Biochemist: How does a nanobody grip a patch of tyrosines, a proline, a leucine and a methionine while also satisfying a charged arginine? That is the problem posed by this site on a peritrophin-1-like protein from Diorhabda.

The target is: MGFDLKFIFLLSLFVLAVRSEEEAPKCTGRQEYFPSTSDCTKYWQCTPTGQPILRECPDRLVYDSFHNMCNYKSVAGCKTN

The starting nanobody is: QVQLQESGGGLVQAGGSLRLSCAVSGSGLVILFTDWYRQAPGKQRELVASLKRDGSTEYADSVKGRFTITRDNAKNTVYLQMNSLKPEDTAVYYCHAILYYRSSPHLAEPYWGQGTQVTVSS

Here is the predicted structure of the unmutated complex.
Amino acid sequence: MGFDLKFIFLLSLFVLAVRSEEEAPKCTGRQEYFPSTSDCTKYWQCTPTGQPILRECPDRLVYDSFHNMCNYKSVAGCKTN
Amino acid sequence: QVQLQESGGGLVQAGGSLRLSCAVSGSGLVILFTDWYRQAPGKQRELVASLKRDGSTEYADSVKGRFTITRDNAKNTVYLQMNSLKPEDTAVYYCHAILYYRSSPHLAEPYWGQGTQVTVSS
């Protein structure tokens, strides 16, 4: 009985950890950049052909949508995990 | 094009000192981080010291109080002063920078030097 309760509790924690994927932005065929909605270390780069490509900022930086650049966490205001 | 050139490595006795230099070449750069990493044989590369654009610094616990990172903006050169060296400081030391061109601020990229050997004998 107590062992089954611990097993059920561990399964519930596993289910809560399942990730969700974000939708790519609609690109207009121009050089555009959009923040990732799920991970502030990432951003979308639109190609000239209108294809969104998910990019990652270099280590210790997050995407700063106000300045349109990868920047320090203290400047960008993003929460990190 | 960006290039990082290390110098100042060598063989030194335990308790001694060395100063490493990293010259950053290129024009129109904005440097967000300049760092020193090290890698001993059979170990993962580790961050030793880091310098931000505003001059603030961070150090690995194993080197605090012994190592100091500084910058000479006129020479675009970063230094690592290493004092009270121990045999466990023996490693290849790598200069590393995260920077962007002023003309393309959305394109920050990491850059690495080729590394310089530091060997501390007992």
């Amino acid at each position: 009985m107590g062992f089954d309760l611990k097993f059920i509790f561990l399964l519930s924690l596993f289910v809560l950890a399942v990730r969700s994927e974000e939708e790519a932005p609609k690109c207009t065929g121009r050089q555009e950049y959009f923040p990732s909605t799920s991970d502030c270390t990432k951003y979308w780069q639109c190609t000239p052909t209108g294809q969104p490509i998910l990019r990652e900022c270099p280590d210790r930086l997050v995407y700063d949508s106000f300045h349109n650049m990868c920047n320090y966490k203290s400047v960008a205001g993003c929460k990190t995990n | 094009q960006v290039q990082l050139q290390e110098s100042g490595g060598g063989l030194v006795q335990a308790g001694g000192s060395l100063r490493l230099s990293c010259a950053v070449s290129g024009s129109g750069l904005v440097i967000l981080f300049t760092d020193w990493y090290r890698q001993a044989p059979g170990k993962q590369r580790e961050l030793v010291a880091s310098l931000k654009r505003d001059g603030s610094t961070e150090y690995a616990d194993s080197v605090k109080g012994r190592f100091t990172i500084t910058r000479d903006n006129a020479k675009n050169t970063v230094y690592l002063q290493m004092n009270s060296l121990k045999p466990e400081d023996t490693a290849v030391y790598y200069c590393h920078a995260i920077l962007y061109y002023r003309s393309s601020p959305h394109l920050a990229e990491p850059y690495w030097g080729q590394g310089t050997q530091v060997t501390v004998s007992s």

Structural biologist: Every structure here is a computed model, and every outcome is predicted by scoring it, not measured. Numbering runs sequentially along each chain. The binder's Leu32 and Phe33 in CDR1 cover target Leu61 and Tyr72, while its Asp35 and Ser50 meet target Arg60 with a salt bridge and a hydrogen bond. CDR3 reaches target Tyr33, Pro58 and Met69.

Biochemist: Take Ser104Gly with Pro110Thr, both in CDR3. The serine has no stable partner, and the proline rests on target Pro58.

Structural biologist: This design scores above the start and becomes the current lead. Thr110 keeps Pro58, and Gly104 remains unpartnered. Binder His106 now meets target Met69 and hydrogen-bonds to Cys70, backbone to backbone, while binder Leu107 replaces it against target Tyr33. A freer loop may settle better, though neither mutation can be credited alone.

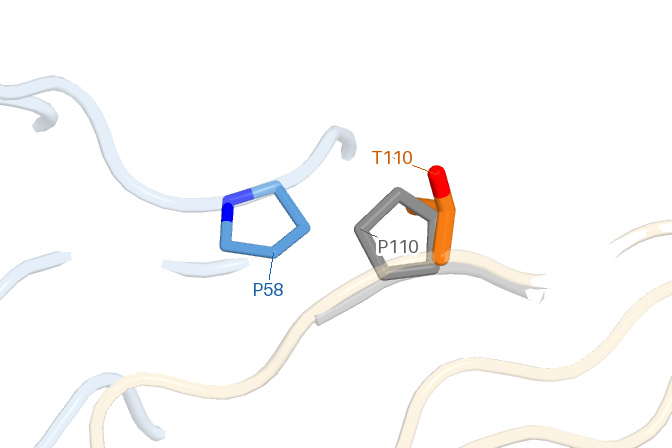
Pro110Thr beside target Pro58, with the old side chain gray, the new one orange and target residues blue. In every panel, a dashed line is a polar contact in that particular model; only those that persist from model to model count as bonds in the text.

Biochemist: What about Thr110Asp, still at target Pro58?

Structural biologist: Predicted affinity falls sharply. Aspartate only grazes the proline, whose nonpolar ring probably offers nothing to offset desolvating a charge.

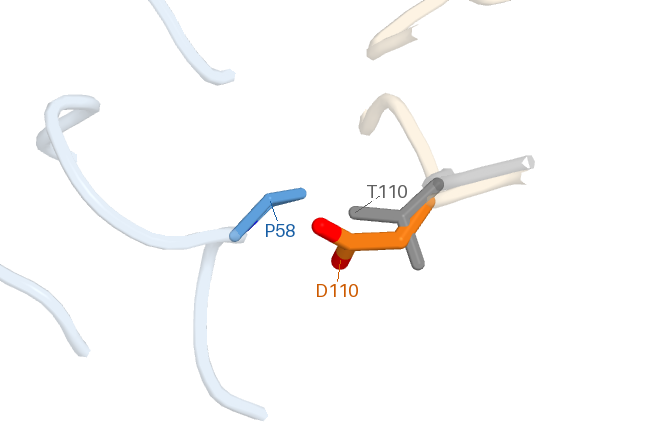
Thr110Asp beside target Pro58.

Biochemist: And Ile98Gln with Leu107Trp? In CDR3, the isoleucine touches target Pro58, and the leucine sits among target Tyr33, Tyr43, Tyr63, Met69 and Cys70.

Structural biologist: The pair is far inferior by the score, with no reliable placement on the target. Polarity at 98, bulk at 107 or both could be responsible.

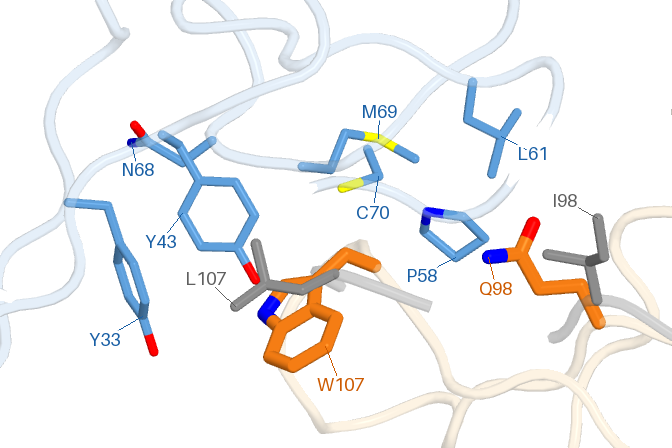
Ile98Gln and Leu107Trp laid onto the earlier pose, near target Tyr33, Tyr43, Pro58 and Met69.

Biochemist: Suppose Ile98Phe alone changes that Pro58 contact.

Structural biologist: It scores far below the current lead, and the binding geometry becomes uncertain. Phenylalanine is hydrophobic too, so size or shape probably matters here.

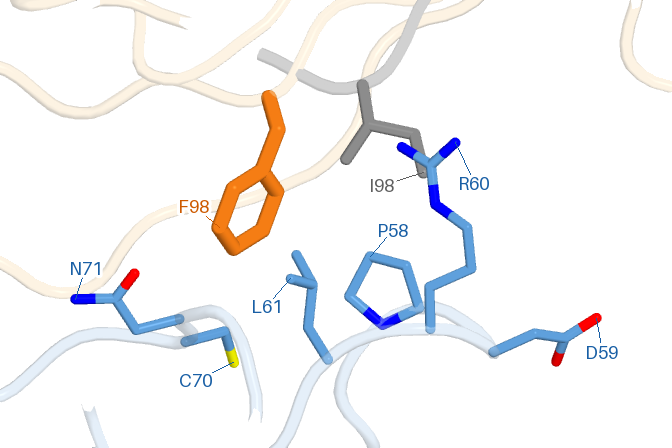
Ile98Phe near target Pro58, Arg60 and Leu61.

Biochemist: Binder Phe33 lies against target Arg60, Leu61 and Tyr72. What does Phe33Trp do?

Structural biologist: Predicted affinity falls steeply. No dependable complex emerges, perhaps because the larger ring cannot fit between those residues.

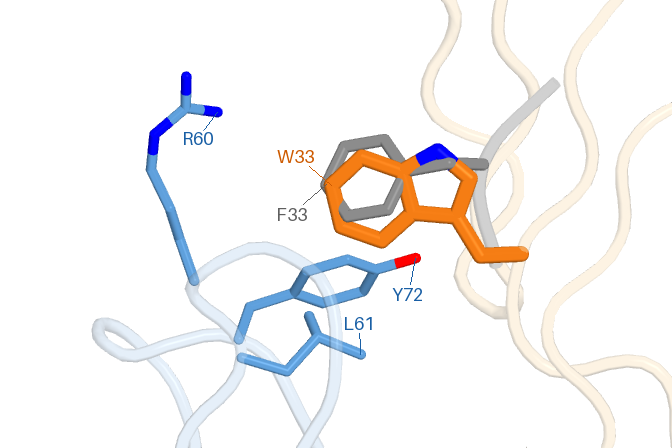
Phe33Trp with target Arg60, Leu61 and Tyr72.

Biochemist: Next door is Leu32Ile. Leucine touches target Leu61 and Tyr72, and its backbone hydrogen-bonds to that tyrosine.

Structural biologist: The design is much inferior by the score. All those contacts persist, so they do not explain the loss.

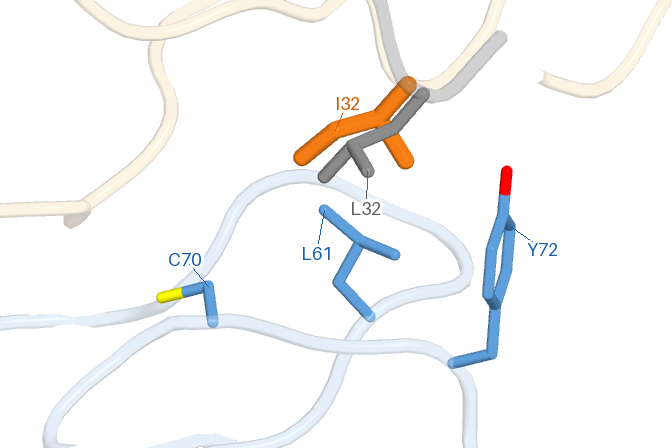
Leu32Ile with target Leu61, Cys70 and Tyr72.

Biochemist: How about Leu107Pro, where leucine meets the target's three tyrosines, Met69 and Cys70?

Structural biologist: It scores far below the current lead. Proline retains only Tyr33 and Tyr43. Its compact ring probably lacks leucine's reach, and it also constrains the backbone.

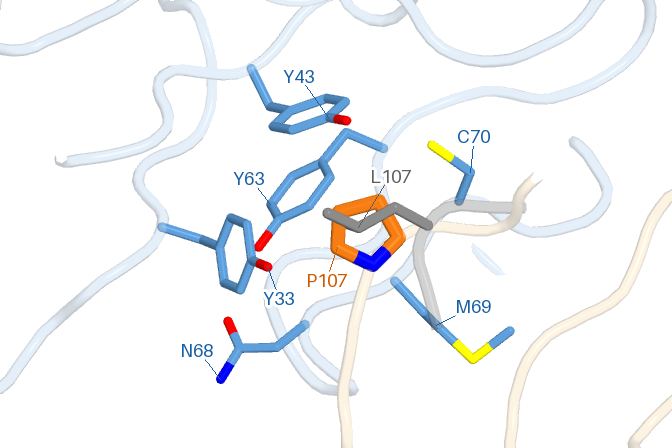
Leu107Pro among target Tyr33, Tyr43, Tyr63, Met69 and Cys70.

Biochemist: In CDR3, Tyr100 leans on target Met69. What happens with Tyr100Leu?

Structural biologist: Predicted affinity rises, and this becomes the current lead, with Gly104 and Thr110 retained. Leu100 still touches Met69. Binder Arg102 joins it there and hydrogen-bonds to the target's His67 backbone, while the Gly104 backbone bonds to target Tyr33. Binder His106 gives up Met69 and Cys70. The smaller side chain may let the loop rearrange around the methionine.

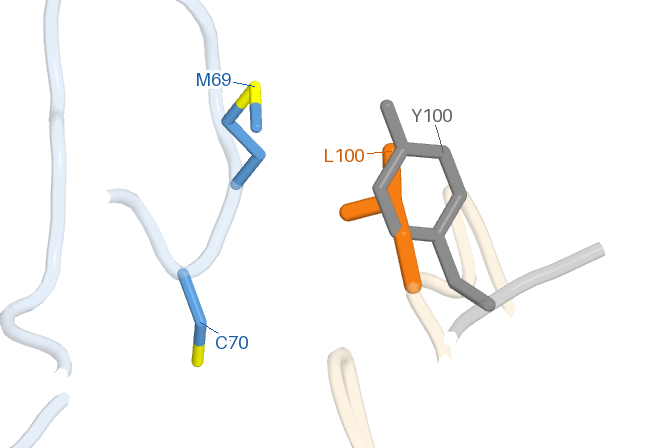
Tyr100Leu beside target Met69 and Cys70.

Biochemist: Consider Phe33Val with Leu107Val. The phenylalanine covers target Arg60, Leu61 and Tyr72. The leucine now touches target Tyr33, Tyr43, Tyr63 and Met69, with a backbone hydrogen bond to Tyr43.

Structural biologist: That design scores far below the new lead and cannot be placed with confidence. Valine may underfill either site, but the effects cannot be separated.

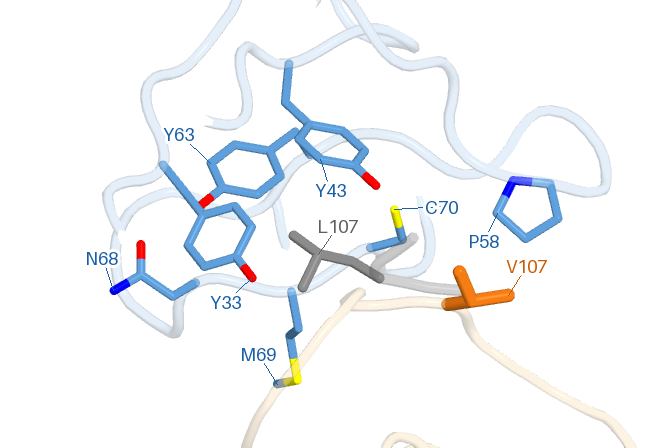
Leu107Val among target Tyr33, Tyr43, Tyr63 and Met69.

Biochemist: And Ala108Val, where the CDR3 alanine touches target Pro58 and Cys70?

Structural biologist: By the score it is far inferior. The model finds no convincing arrangement, which suggests room for little more than a methyl group.

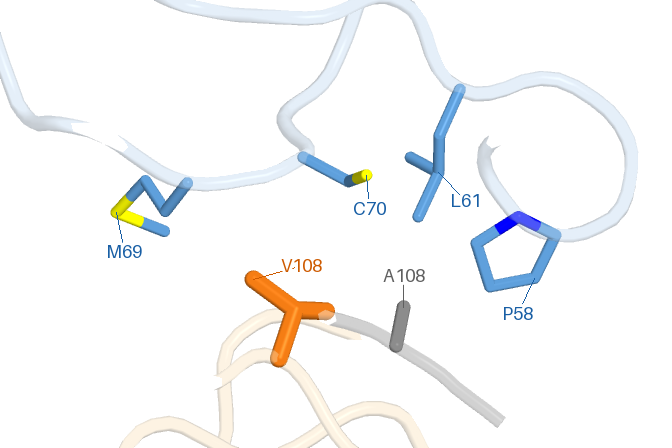
Ala108Val near target Pro58, Leu61 and Cys70.

Biochemist: What of Ser103Arg with Gly104Ser? The serine only brushes target Gln31 and Tyr33, while the glycine backbone bonds to that tyrosine.

Structural biologist: Predicted affinity falls a long way. Neither new residue holds a contact. Binder Arg102 loses target His67 and Met69, and binder Pro105 loses its bond to target Arg55, although His106 gains packing against target Tyr33. The loop may need glycine's flexibility, but the arginine could also contribute.

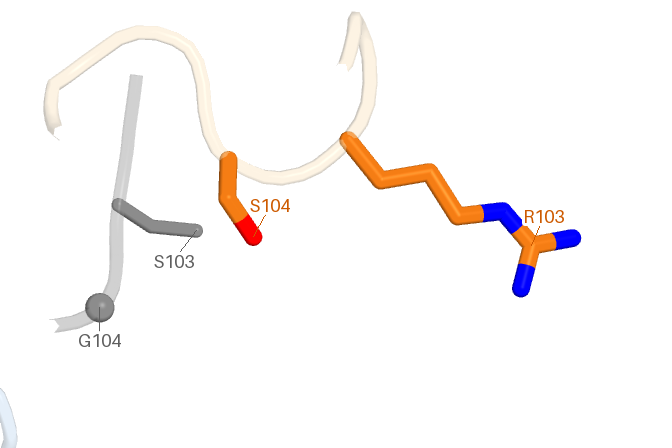
Ser103Arg and Gly104Ser, with the old binder laid onto the new pose and no target residue close enough to draw.

Biochemist: Now Leu32Tyr with Gly104Ala, changing the leucine on target Leu61 and Tyr72 and the glycine bonded to target Tyr33?

Structural biologist: This scores far below the current lead. The binder shifts, and Tyr32 adds contact with target Asn71 and a hydrogen bond to the Cys70 backbone. However, binder positions 33, 100, 102 and 104 lose target Leu61, Met69, His67 and Tyr33, respectively. Gains here and elsewhere apparently fail to compensate, and either mutation could be the cause.

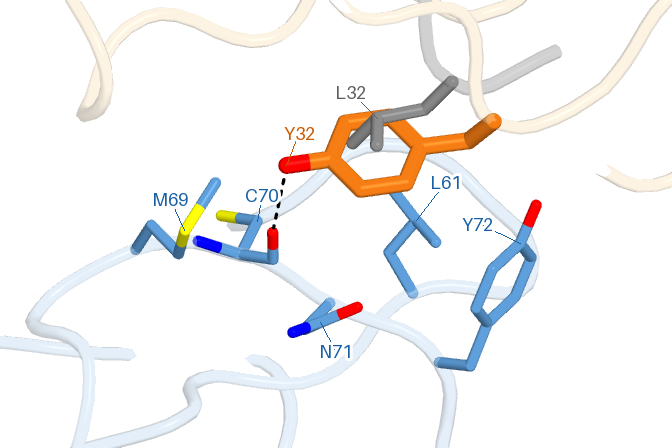
Leu32Tyr near target Leu61, Cys70, Asn71 and Tyr72.

Biochemist: The backbone of binder Pro105 hydrogen-bonds to target Arg55. How does Pro105Ala fare?

Structural biologist: It is greatly inferior by the score. Alanine merely skims target Tyr43, Gln45 and Arg55, and binder Arg102 and Gly104 lose their partners. Proline's rigidity probably holds this stretch in shape.

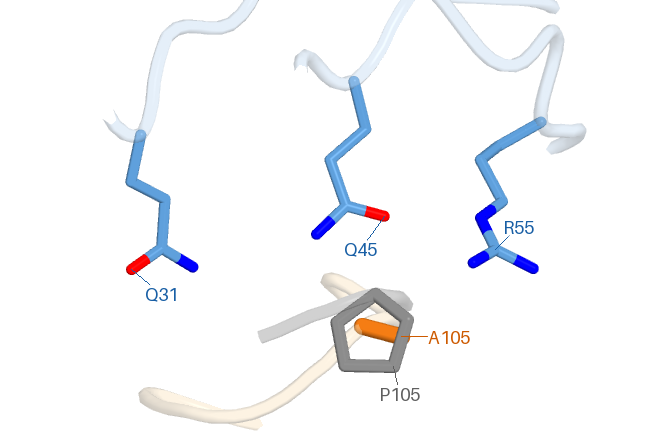
Pro105Ala near target Gln31, Gln45 and Arg55.

Biochemist: What if Leu107Tyr replaces the leucine in the target's tyrosine cluster?

Structural biologist: Predicted affinity falls heavily, and no trustworthy docking results. The longer side chain and its hydroxyl may be hard to accommodate.

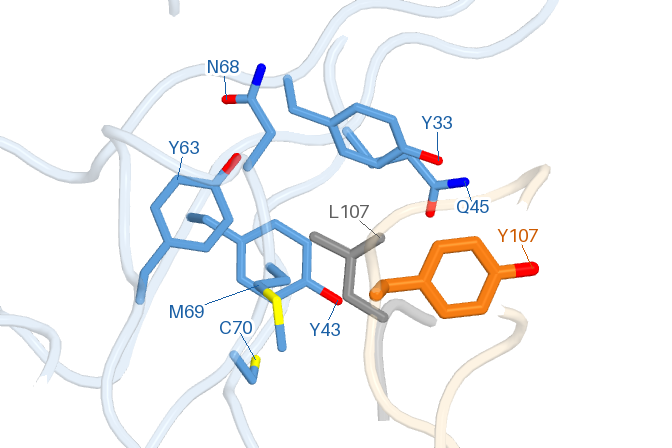
Leu107Tyr among target Tyr33, Tyr43, Tyr63 and Met69.

Biochemist: And Leu107Phe in that cluster, together with Leu100Tyr at target Met69?

Structural biologist: It scores below the current lead. Phe107 touches all three tyrosines, Met69 and Cys70. Binder His106 regains its earlier contacts, while Arg102 and Gly104 lose theirs. Restoring Tyr100 could account for that, so phenylalanine may be tolerated, though its own effect is not isolated.

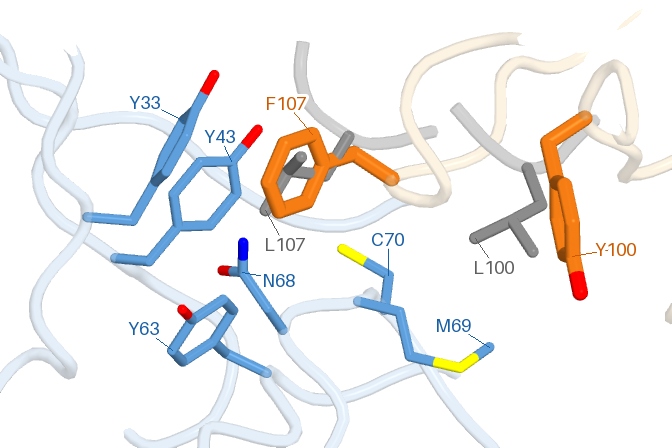
Leu107Phe and Leu100Tyr near target Tyr33, Tyr43, Tyr63 and Met69.

Biochemist: In CDR2, Lys52 lies on target Tyr72. What about Lys52Ile?

Structural biologist: The score makes it far inferior. Isoleucine still touches Tyr72, so the contacts leave this unexplained. Lysine's flexible chain or positive charge might suit the ring better.

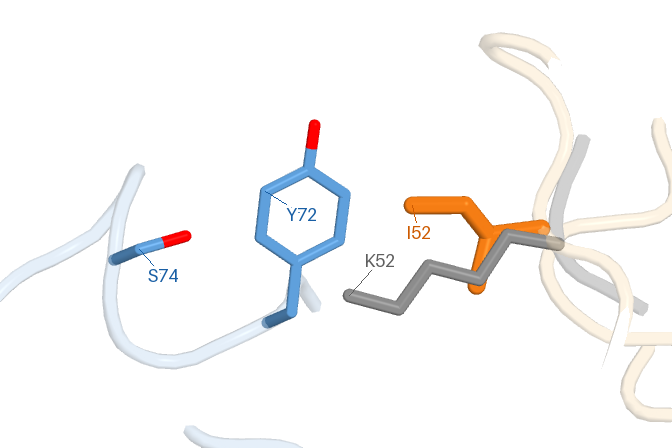
Lys52Ile beside target Tyr72 and Ser74.

Biochemist: And Phe33Asp, replacing the ring that meets target Arg60, Leu61 and Tyr72?

Structural biologist: Predicted affinity falls markedly. Asp33 forms a salt bridge with Arg60 and both touches and hydrogen-bonds to Tyr72, while binder Tyr37 and Ile98 also engage Arg60. Yet position 33 loses Leu61, and binder Leu32, Ile98 and Leu100 lose the Tyr72 hydrogen bond, Pro58 and Met69, respectively. The polar gains seem not to repay the lost packing.

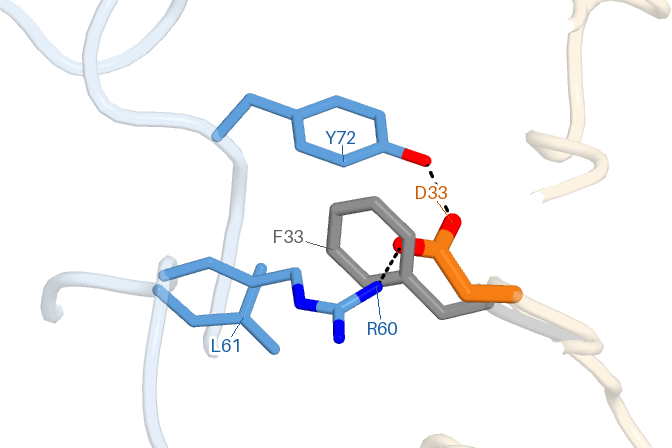
Phe33Asp with target Arg60, Leu61 and Tyr72.

Biochemist: Which design comes out best?

Structural biologist: The one carrying Tyr100Leu, Ser104Gly and Pro110Thr. It scores far above the start, and its interface is confidently predicted.

Its sequence is: QVQLQESGGGLVQAGGSLRLSCAVSGSGLVILFTDWYRQAPGKQRELVASLKRDGSTEYADSVKGRFTITRDNAKNTVYLQMNSLKPEDTAVYYCHAILLYRSGPHLAETYWGQGTQVTVSS

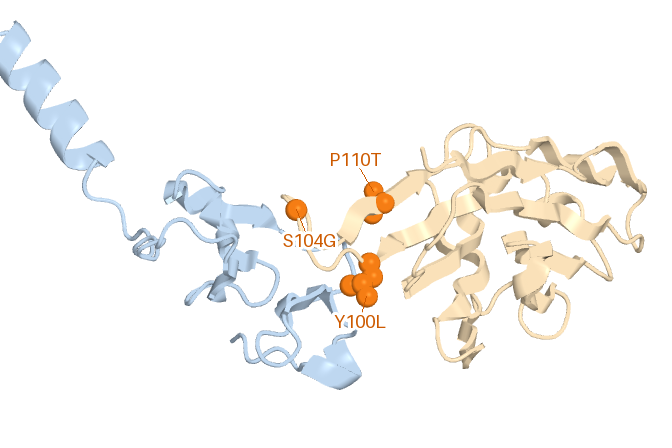
The whole final complex, with the target pale blue, the binder pale orange and side chains that differ from the start as orange spheres.

Biochemist: So what does this target want from a binder?

Structural biologist: The predictions favor closely fitted packing. Around target Leu61 and Tyr72, that means binder Leu32, Phe33 and Lys52, with backbone hydrogen bonds from Leu32 and Arg53. Binder Asp35 and Ser50 supply polar partners for target Arg60, though neither is varied here.

In CDR3, they favor Ile98, a small Ala108 and an uncharged Thr110 around target Pro58, Leu100 and Arg102 at target Met69, and Leu107 in the tyrosine cluster. Flexible Gly104 beside rigid Pro105 appears to position the backbone for hydrogen bonds to target Tyr33 and Arg55.

They disfavor extra bulk at binder positions 33, 98 and 108, aspartate at 33 or 110, isoleucine at 32 or 52, alanine at 105, and proline or tyrosine at 107.